# Fitting a minibinder to a GIY-YIG nuclease superfamily protein

A methionine on a loop of the target rests against the second and third helices of an 89-residue minibinder. The target is a GIY-YIG nuclease superfamily protein from Alphaproteobacteria. All structures and binding changes described here are computational predictions, not laboratory observations.

Target sequence: MRVDESRCTAAYIMASRRHGTLYTGSALDLIPRVGDHKQGVGSKFVAKYGVTKLVWFEQFMSEARDREYEIKHWNRDWKVELIERSNPDWNDLFPVLSGAELPRRRSGS

Starting binder: MSEAERAYRRYVEQYARYAGRDYSGTADRARGMFNIAKGIFLSRELRAARGVPDRRERRRAKRALFRLNKEIERDARRLIRELRRRERQ

The two are predicted to dock like this:
Amino acid sequence: MRVDESRCTAAYIMASRRHGTLYTGSALDLIPRVGDHKQGVGSKFVAKYGVTKLVWFEQFMSEARDREYEIKHWNRDWKVELIERSNPDWNDLFPVLSGAELPRRRSGS
Amino acid sequence: MSEAERAYRRYVEQYARYAGRDYSGTADRARGMFNIAKGIFLSRELRAARGVPDRRERRRAKRALFRLNKEIERDARRLIRELRRRERQ
């Protein structure tokens, strides 16, 4: 029984832009899943509406299925509030998550 | 302060610099920042652990991450309670 790796999932929200179209999902391996979305091969909805910014996620040490289901059924205002608690500028979190763009001592100042 | 808490606070500071904001002053934003910082750390560590060929080492690494996650969550709850206490004054 392969329980350990298959049970640690993440819940996430993608957006097209600040206050744009939202997509809620979950994944066993978040980094390649978001990569698929950015390449237009993750879902038809994401590809159709350009929903390619990772604006929120939560990593669990167990399955995130209940959390994803809960968030999917929230109204839009609640999802926006969830995003803005940690990411009020709607920054794409994927460069930091994937290590492709590490935080700098000074971010452009 | 534990080593786990110090490491976690460094991740929160790194994220605040990346985002160009200081989120440390309110309970609502502190919870969100802890979730994101924890998520970055755990997602990377779980991915690294999946690459370890020895099953026993993988399970050991995951078990250690599970403990660390509980410590981080405990420390986050303490901080959030303190911030809410200050907000009520």
């Amino acid at each position: 029984m392969r329980v350990d790796e298959s049970r640690c999932t993440a819940a996430y929200i993608m957006a097209s832009r600040r206050h744009g179209t939202l997509y809620t999902g979950s994944a066993l391996d978040l980094i390649p899943r978001v990569g698929d979305h950015k390449q237009g091969v993750g879902s038809k909805f994401v590809a159709k509406y350009g929903v390619t910014k990772l604006v929120w996620f939560e990593q669990f040490m167990s399955e995130a299925r209940d959390r994803e289901y809960e968030i999917k059924h929230w109204n839009r205002d609640w999802k926006v509030e969830l995003i803005e608690r940690s990411n009020p500028d709607w920054n794409d979190l994927f460069p930091v998550l994937s290590g492709a763009e590490l935080p700098r001592r000074r971010s452009g100042s | 302060m534990s080593e786990a808490e110090r490491a976690y606070r460094r991740y929160v500071e790194q994220y605040a610099r990346y985002a160009g904001r200081d989120y440390s002053g309110t309970a609502d934003r502190a919870r969100g920042m802890f979730n994101i910082a924890k998520g970055i750390f755990l997602s990377r560590e779980l991915r690294a652990a999946r690459g370890v060929p020895d099953r026993r080492e993988r399970r050991r690494a995951k078990r250690a991450l599970f403990r660390l996650n509980k410590e981080i969550e405990r420390d986050a709850r303490r901080l959030i309670r303190e911030l809410r206490r200050r907000e009520r004054q």

Each variant makes substitutions in the running best, which is initially the starting binder.

## Variant 1

Q: Binder Ser43 hydrogen-bonds to target Gln59, while binder Lys62 and Leu65 only graze the surface. What does Ser43Gln/Lys62Gln/Leu65Val do?

A: It is expected to reduce affinity. Gln43 keeps the bond and adds packing against target Leu30 and Leu97, and Gln62 bonds to target Glu5. However, other helix 2 residues lose contacts with target Phe57, Leu97 and Cys8, so a longer side chain at 43 may displace its neighbours.

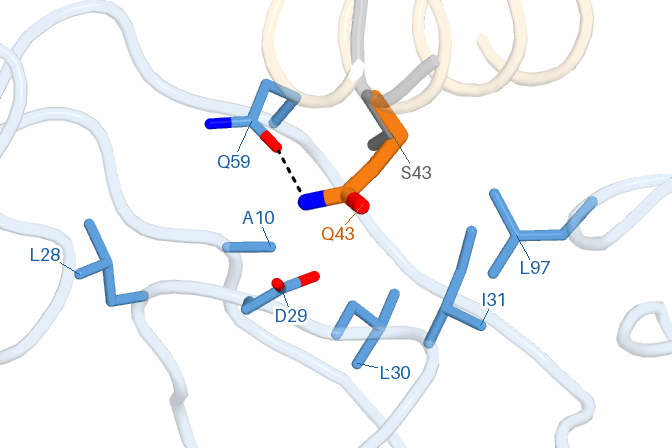
Ser43Gln near target Leu30, Gln59 and Leu97, with the old side chain gray, the new one orange and target residues blue. Here and below, any dashes link polar atoms that lie close in one sampled model; the description keeps to bonds found in a majority of the models.

## Variant 2

Q: Alongside Ser43, binder Arg44 bonds to the backbone of target Val96 and Leu97, and binder Arg50 forms a salt bridge with target Asp29. How does Ser43Ile/Arg44Val/Arg50Glu fare?

A: The combination is predicted to be harmful. Ile43 gains hydrophobic packing and Val44 meets target Leu102, but both arginines' polar contacts vanish. Glu50 finds no stable partner, plausibly because target Asp29 repels it.

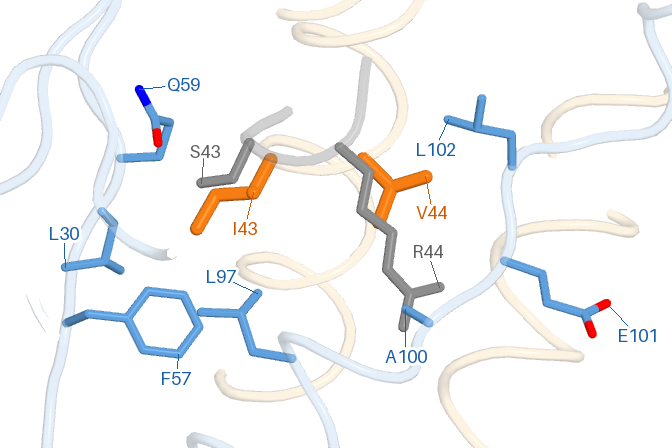
Ser43Ile/Arg44Val with target Phe57, Gln59, Leu97 and Leu102.

## Variant 3

Q: Binder Ala19 and Asn35 brush target Asn91 and Glu58, respectively, and binder Arg58 pairs with target Glu5. What follows from Ala19Asn/Asn35Tyr/Arg58Tyr?

A: Affinity is expected to fall. Asn19 hydrogen-bonds to target Asn91, Tyr35 remains peripheral, and Tyr58 lies against target Glu5. Losing the charge pair may outweigh the new bond.

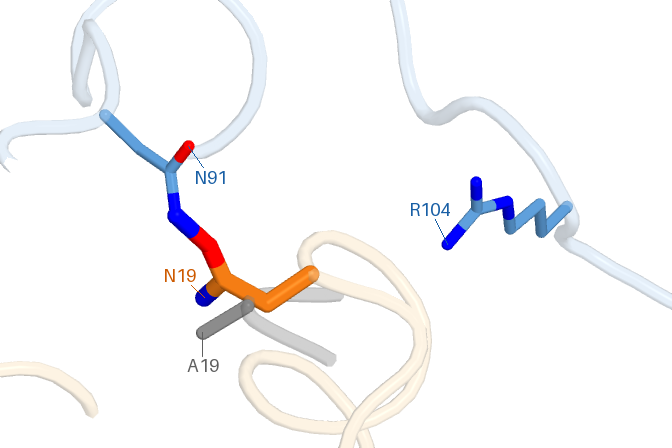
Ala19Asn beside target Asn91 and Arg104.

## Variant 4

Q: Binder Ile36 sits against target Phe57 and Ser86, binder Arg50 holds target Cys8, Leu28 and Asp29, and binder Lys62 is peripheral. What about Ile36Trp/Arg50Asn/Lys62Arg?

A: This is predicted to be very harmful. No reliable binding pose emerges, so new contacts cannot be assigned. Tryptophan may be too bulky here, and asparagine too short to replace arginine.

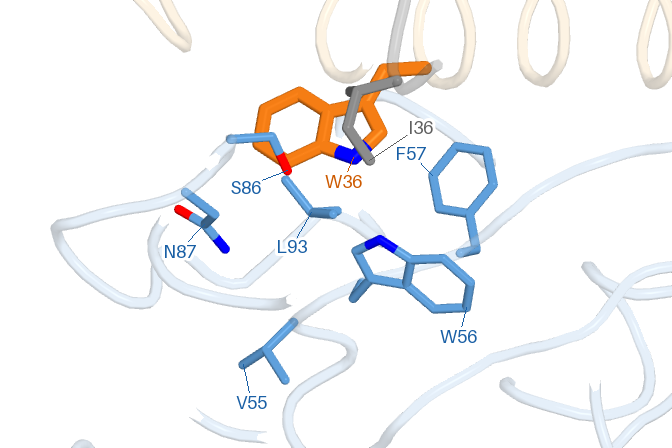
Ile36Trp with target Trp56, Phe57 and Ser86.

## Variant 5

Q: Binder Ile40 contacts target Phe57 and Val96, binder Leu42 covers target Gln59 and Met61, and binder Arg44 bonds to the target backbone. What is the effect of Ile40Tyr/Leu42Gln/Arg44Val?

A: It is expected to reduce affinity sharply, and the binder cannot be placed with confidence. Crowding at 40, added polarity at 42 and lost hydrogen bonding at 44 could each contribute.

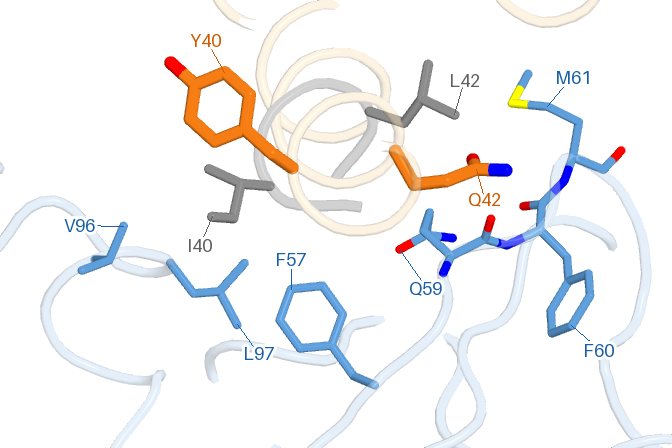
Ile40Tyr/Leu42Gln overlaid on the earlier design's pose, with target Phe57, Gln59, Met61 and Val96.

## Variant 6

Q: Binder Tyr15 bonds to the backbone of target Ser86 and leans on target Leu93, while binder Arg58 pairs with target Glu5. How does Tyr15Met/Arg58Leu compare?

A: A large loss of affinity is predicted. The pose is uncertain, but methionine lacks tyrosine's hydroxyl and leucine has no charge, so the loss of polar anchors is a plausible cause.

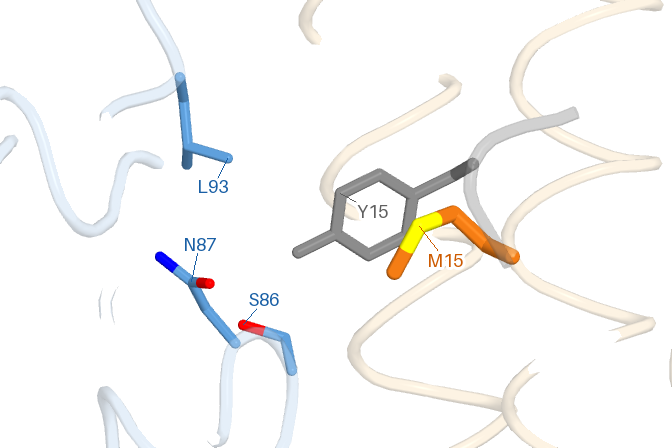
Tyr15Met near target Ser86, Asn87 and Leu93.

## Variant 7

Q: Arg21, in a binder loop, touches target Pro88 and pairs with target Asp89. Binder Ala61 has no lasting contact. What does Arg21Ile/Ala61Arg do?

A: It is expected to enhance affinity and becomes the running best. Neither new residue engages the target steadily. Binder Arg47 gains packing against target Ile31, while binder Arg50 loses its bond to target Cys8. These contacts do not clearly explain the gain.

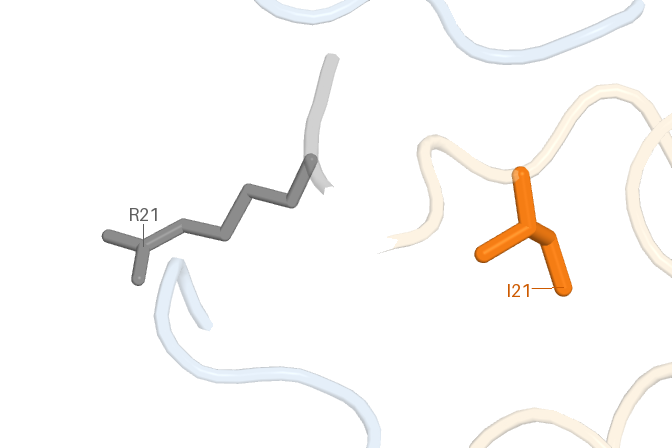
Arg21Ile, with the earlier binder superimposed on the variant's pose.

## Variant 8

Q: Binder Arg29 now bonds to the backbone of target Arg85 and touches target Pro88, whereas binder Arg58 has no stable partner. What comes of Arg29Phe/Arg58Asn?

A: The pair is predicted to be strongly harmful. Phe29 only skims target Arg85, and Asn58 stays unengaged. Binder Phe66 shifts from target Met61 to Ser62, suggesting that helix 3 sits less well, despite a new salt bridge from binder Lys62 to target Glu5.

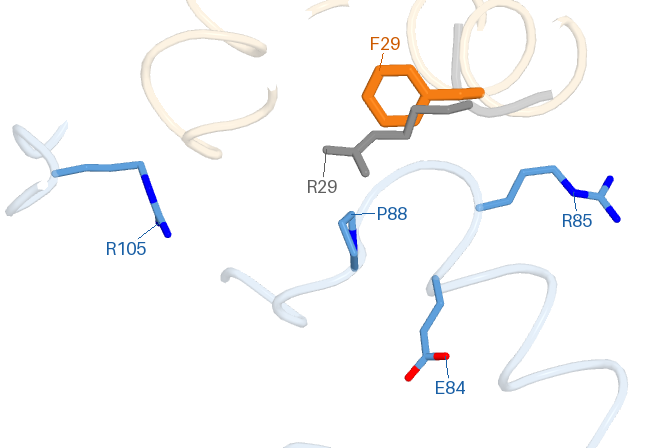
Arg29Phe with target Glu84, Arg85 and Pro88.

## Variant 9

Q: Binder Arg47 pairs with target Asp29 and rests on target Ile31 and Pro32. Binder Ala7 makes no regular contact. How does Ala7Ile/Arg47His fare?

A: It is predicted to be helpful, and both substitutions carry forward. His47 packs against all those target residues and hydrogen-bonds to Asp29, while Ile7 stays off the interface. A compact polar ring may suit this partly acidic, partly hydrophobic patch, though its effect is not isolated.

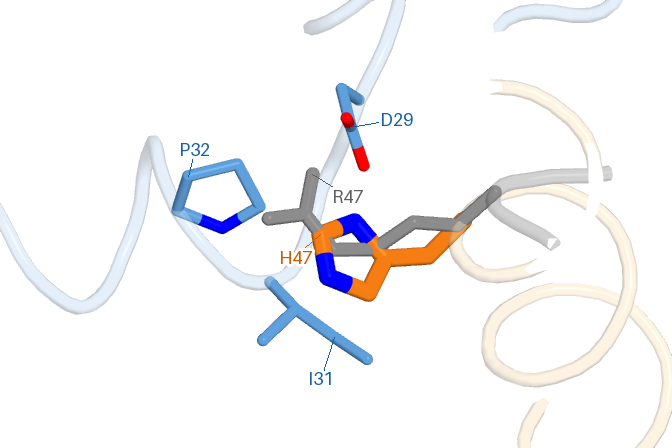
Arg47His beside target Asp29, Ile31 and Pro32.

## Variant 10

Q: Binder Tyr18 bonds to the backbone of target Asp92 and, like binder Ile40, touches target Val96. Binder Arg50 pairs with target Asp29. What follows from Tyr18His/Ile40Leu/Arg50Leu?

A: Lower affinity is expected. His18 contacts only target Pro103, Leu40 adds target Phe57, and Leu50 keeps its packing without the salt bridge. Binder Leu42 and Leu46 also lose contacts, so the cost may be spread across the interface.

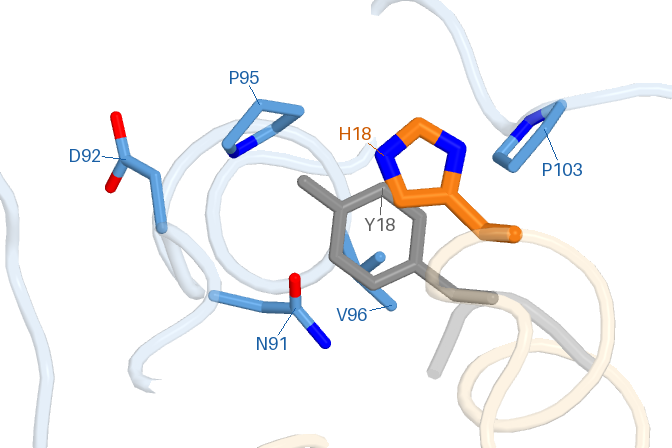
Tyr18His with target Asp92, Val96 and Pro103.

## Variant 11

Q: Binder Arg17 grazes target Pro103, binder Tyr18 engages target Asp92 and Val96, and binder His47 covers target Asp29, Ile31 and Pro32. What about Arg17Pro/Tyr18Arg/His47Ala?

A: The set is predicted to be harmful. Arg18 finds target Glu101, but Ala47 gives up nearly all contact, and binder Tyr15 loses its bond to target Ser86. Proline, lacking a backbone amide hydrogen, may also distort helix 1.

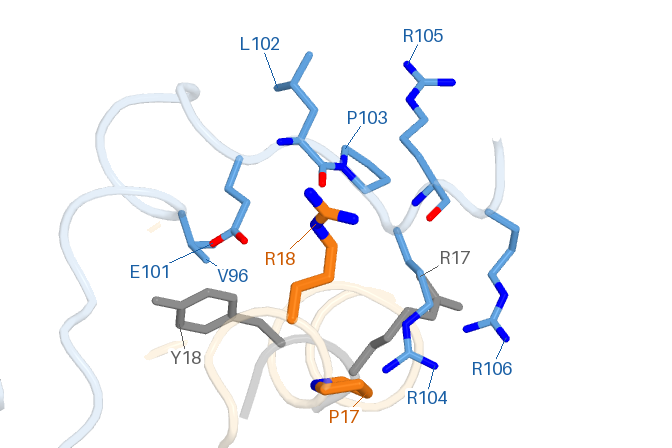
Arg17Pro/Tyr18Arg near target Val96, Glu101 and Pro103.

## Variant 12

Q: Binder Ile36 meets target Phe57 and Ser86, and binder Leu46 nestles among target Cys8, Gln59 and Met61. What does Ile36Gln/Leu46Ile do?

A: It is expected to reduce affinity. Gln36 bonds to the backbone of target Phe57, but Ile46 retains only target Gln59. Isoleucine branches closer to the backbone than leucine and may fill this space poorly.

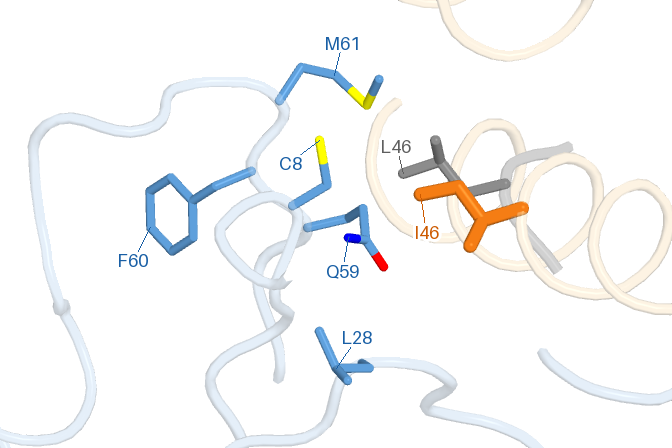
Leu46Ile with target Cys8, Gln59 and Met61.

## Variant 13

Q: Binder Tyr15 and Lys62 bond to the target backbone at Ser86 and Ser6, respectively, and binder Arg50 contacts target Leu28 and Asp29. How does Tyr15Phe/Arg50Lys/Lys62Glu compare?

A: Predicted affinity drops. Phe15 still touches target Leu93, and Lys50 target Asp29, but both backbone bonds and the Asp29 salt bridge disappear. These combined polar losses probably account for the decline.

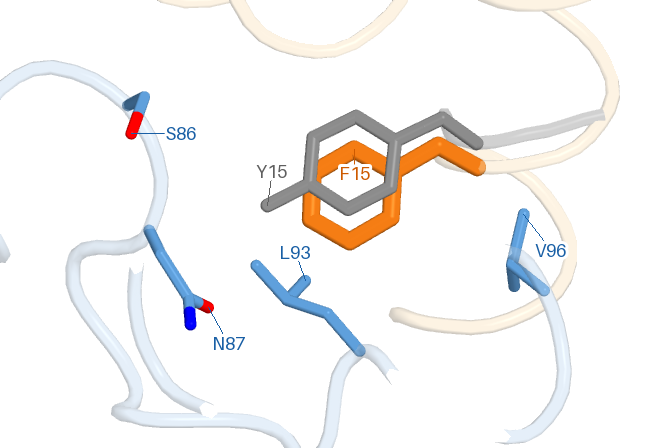
Tyr15Phe beside target Ser86, Leu93 and Val96.

## Variant 14

Q: Binder Arg17 lightly brushes target Pro103, and binder Leu42 lies across target Gln59 and Met61. What is the effect of Arg17Met/Leu42Tyr?

A: It is predicted to be harmful. Met17 has no steady partner, Tyr42 keeps only target Met61, and binder Leu46 loses that same methionine. The larger ring may crowd its neighbour out.

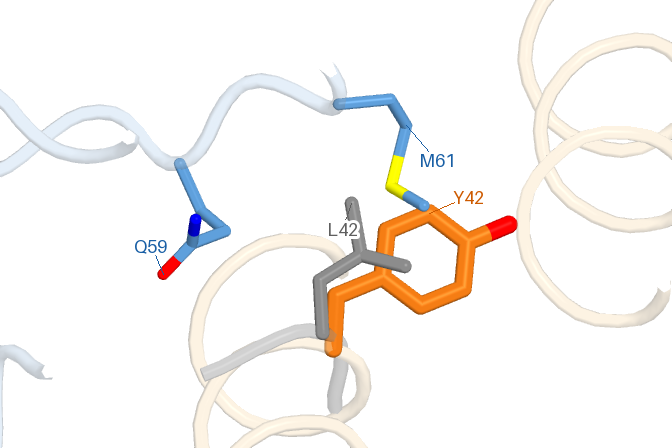
Leu42Tyr with target Gln59 and Met61.

## Variant 15

Q: Binder Tyr18 engages target Asp92 and Val96, while binder Arg29 and Gly32 scarcely reach target Arg85. What comes of Tyr18Phe/Arg29Gln/Gly32Ala?

A: This variant is expected to enhance affinity and becomes the running best. Phe18 gives up the backbone bond but lies against target Asn91, Val96 and Pro103. Ala32 meets target Arg85 and Ser86, and Gln29 stays marginal. Added packing, a steadier helix 2 and less positive charge near target Arg85 may all contribute.

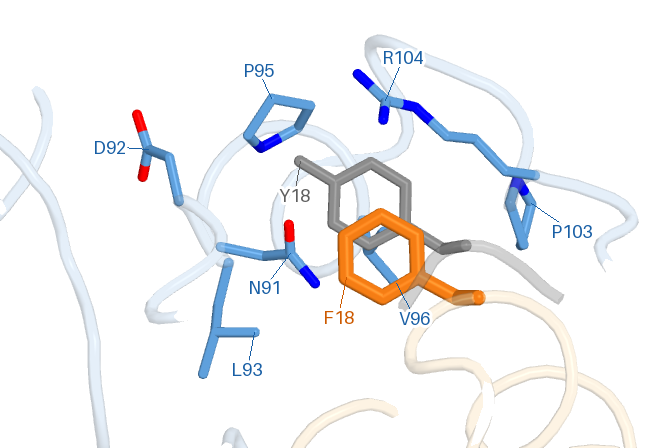
Tyr18Phe among target Asn91, Asp92, Val96 and Pro103.

## Variant 16

Q: Binder Lys62 bonds to the backbone of target Ser6, and binder Phe66 touches target Val3 and Met61. How does Lys62Arg/Phe66Tyr fare?

A: It is predicted to be harmless, with no clear gain, so the running best stands. Arg62 makes only glancing contacts, and Tyr66 trades target Met61 for Ser62. A new salt bridge from binder Arg50 to target Glu5 may compensate.

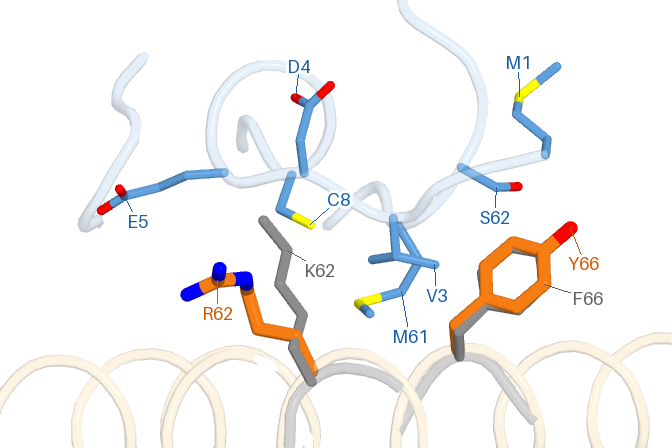
Lys62Arg/Phe66Tyr near target Val3, Glu5, Met61 and Ser62.

## Variant 17

Q: Binder Arg10 and Ala64 lack stable contacts, and binder Lys62 bonds to target Ser6. What does Arg10Glu/Lys62Phe/Ala64Glu do?

A: Expected affinity is about unchanged, and the substitutions are not kept. Neither glutamate engages the target, while Phe62 rests on target Val3, Glu5 and Cys8. Binder Arg50 exchanges its salt bridge with target Asp29 for a backbone bond to target Cys8. Gains and losses appear to cancel.

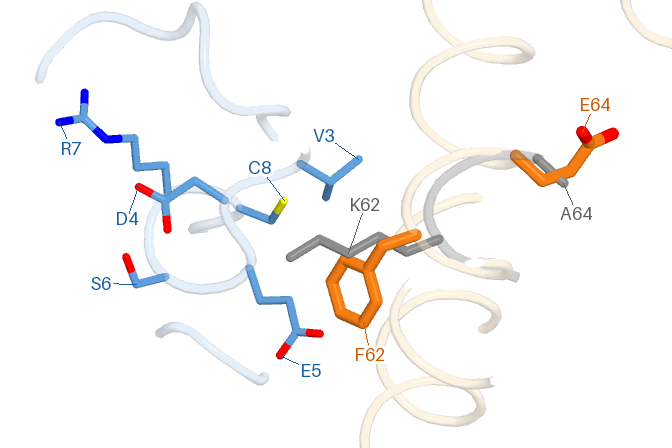
Lys62Phe/Ala64Glu with target Val3, Glu5, Ser6 and Cys8.

## The resulting design

The overall best is variant 15, which carries Ala7Ile/Tyr18Phe/Arg21Ile/Arg29Gln/Gly32Ala/Arg47His/Ala61Arg. Together these are expected to enhance affinity greatly over the start, and the interface is modelled with confidence.

Final binder: MSEAERIYRRYVEQYARFAGIDYSGTADQARAMFNIAKGIFLSRELHAARGVPDRRERRRRKRALFRLNKEIERDARRLIRELRRRERQ

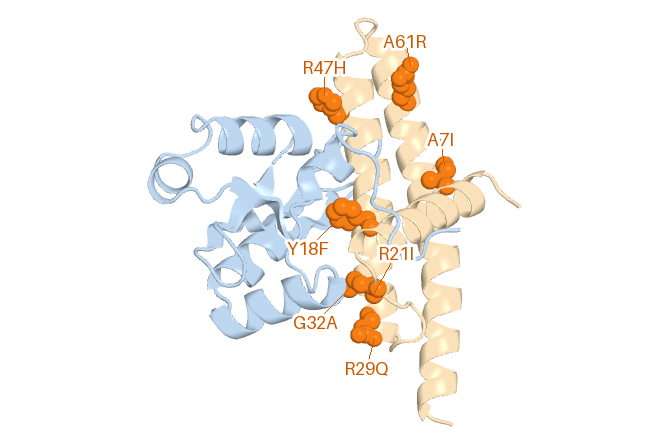
The final complex, with the target pale blue, the binder pale orange and side chains that differ from the start as orange spheres.

## What this target wants

Because the substitutions come in groups, preferences at single positions are inferences.

The predictions favor moderately sized aliphatic side chains along binder helix 2: Ile36 against target Phe57, Ile40 against target Val96, and the Leu42 and Leu46 pair over target Gln59 and Met61. The same helix appears to want small residues at 32 and 43, arginine at 44 for backbone bonds, and histidine at 47 with arginine at 50 around target Asp29.

On helix 1, the predictions favor tyrosine at 15, bonded to target Ser86, and phenylalanine at 18, packed against target Val96. On helix 3, position 62 can accept arginine or phenylalanine, and 66 can accept tyrosine.

They argue against large aromatics at 36, 40 and 42, isoleucine at 46, proline within helix 1, and removing the binder's arginines at 44 or 50. Every variant replacing binder Arg58 is also predicted to lose affinity, although its contact comes and goes. New contacts seem worth little when they displace the packing and hydrogen bonds already in place.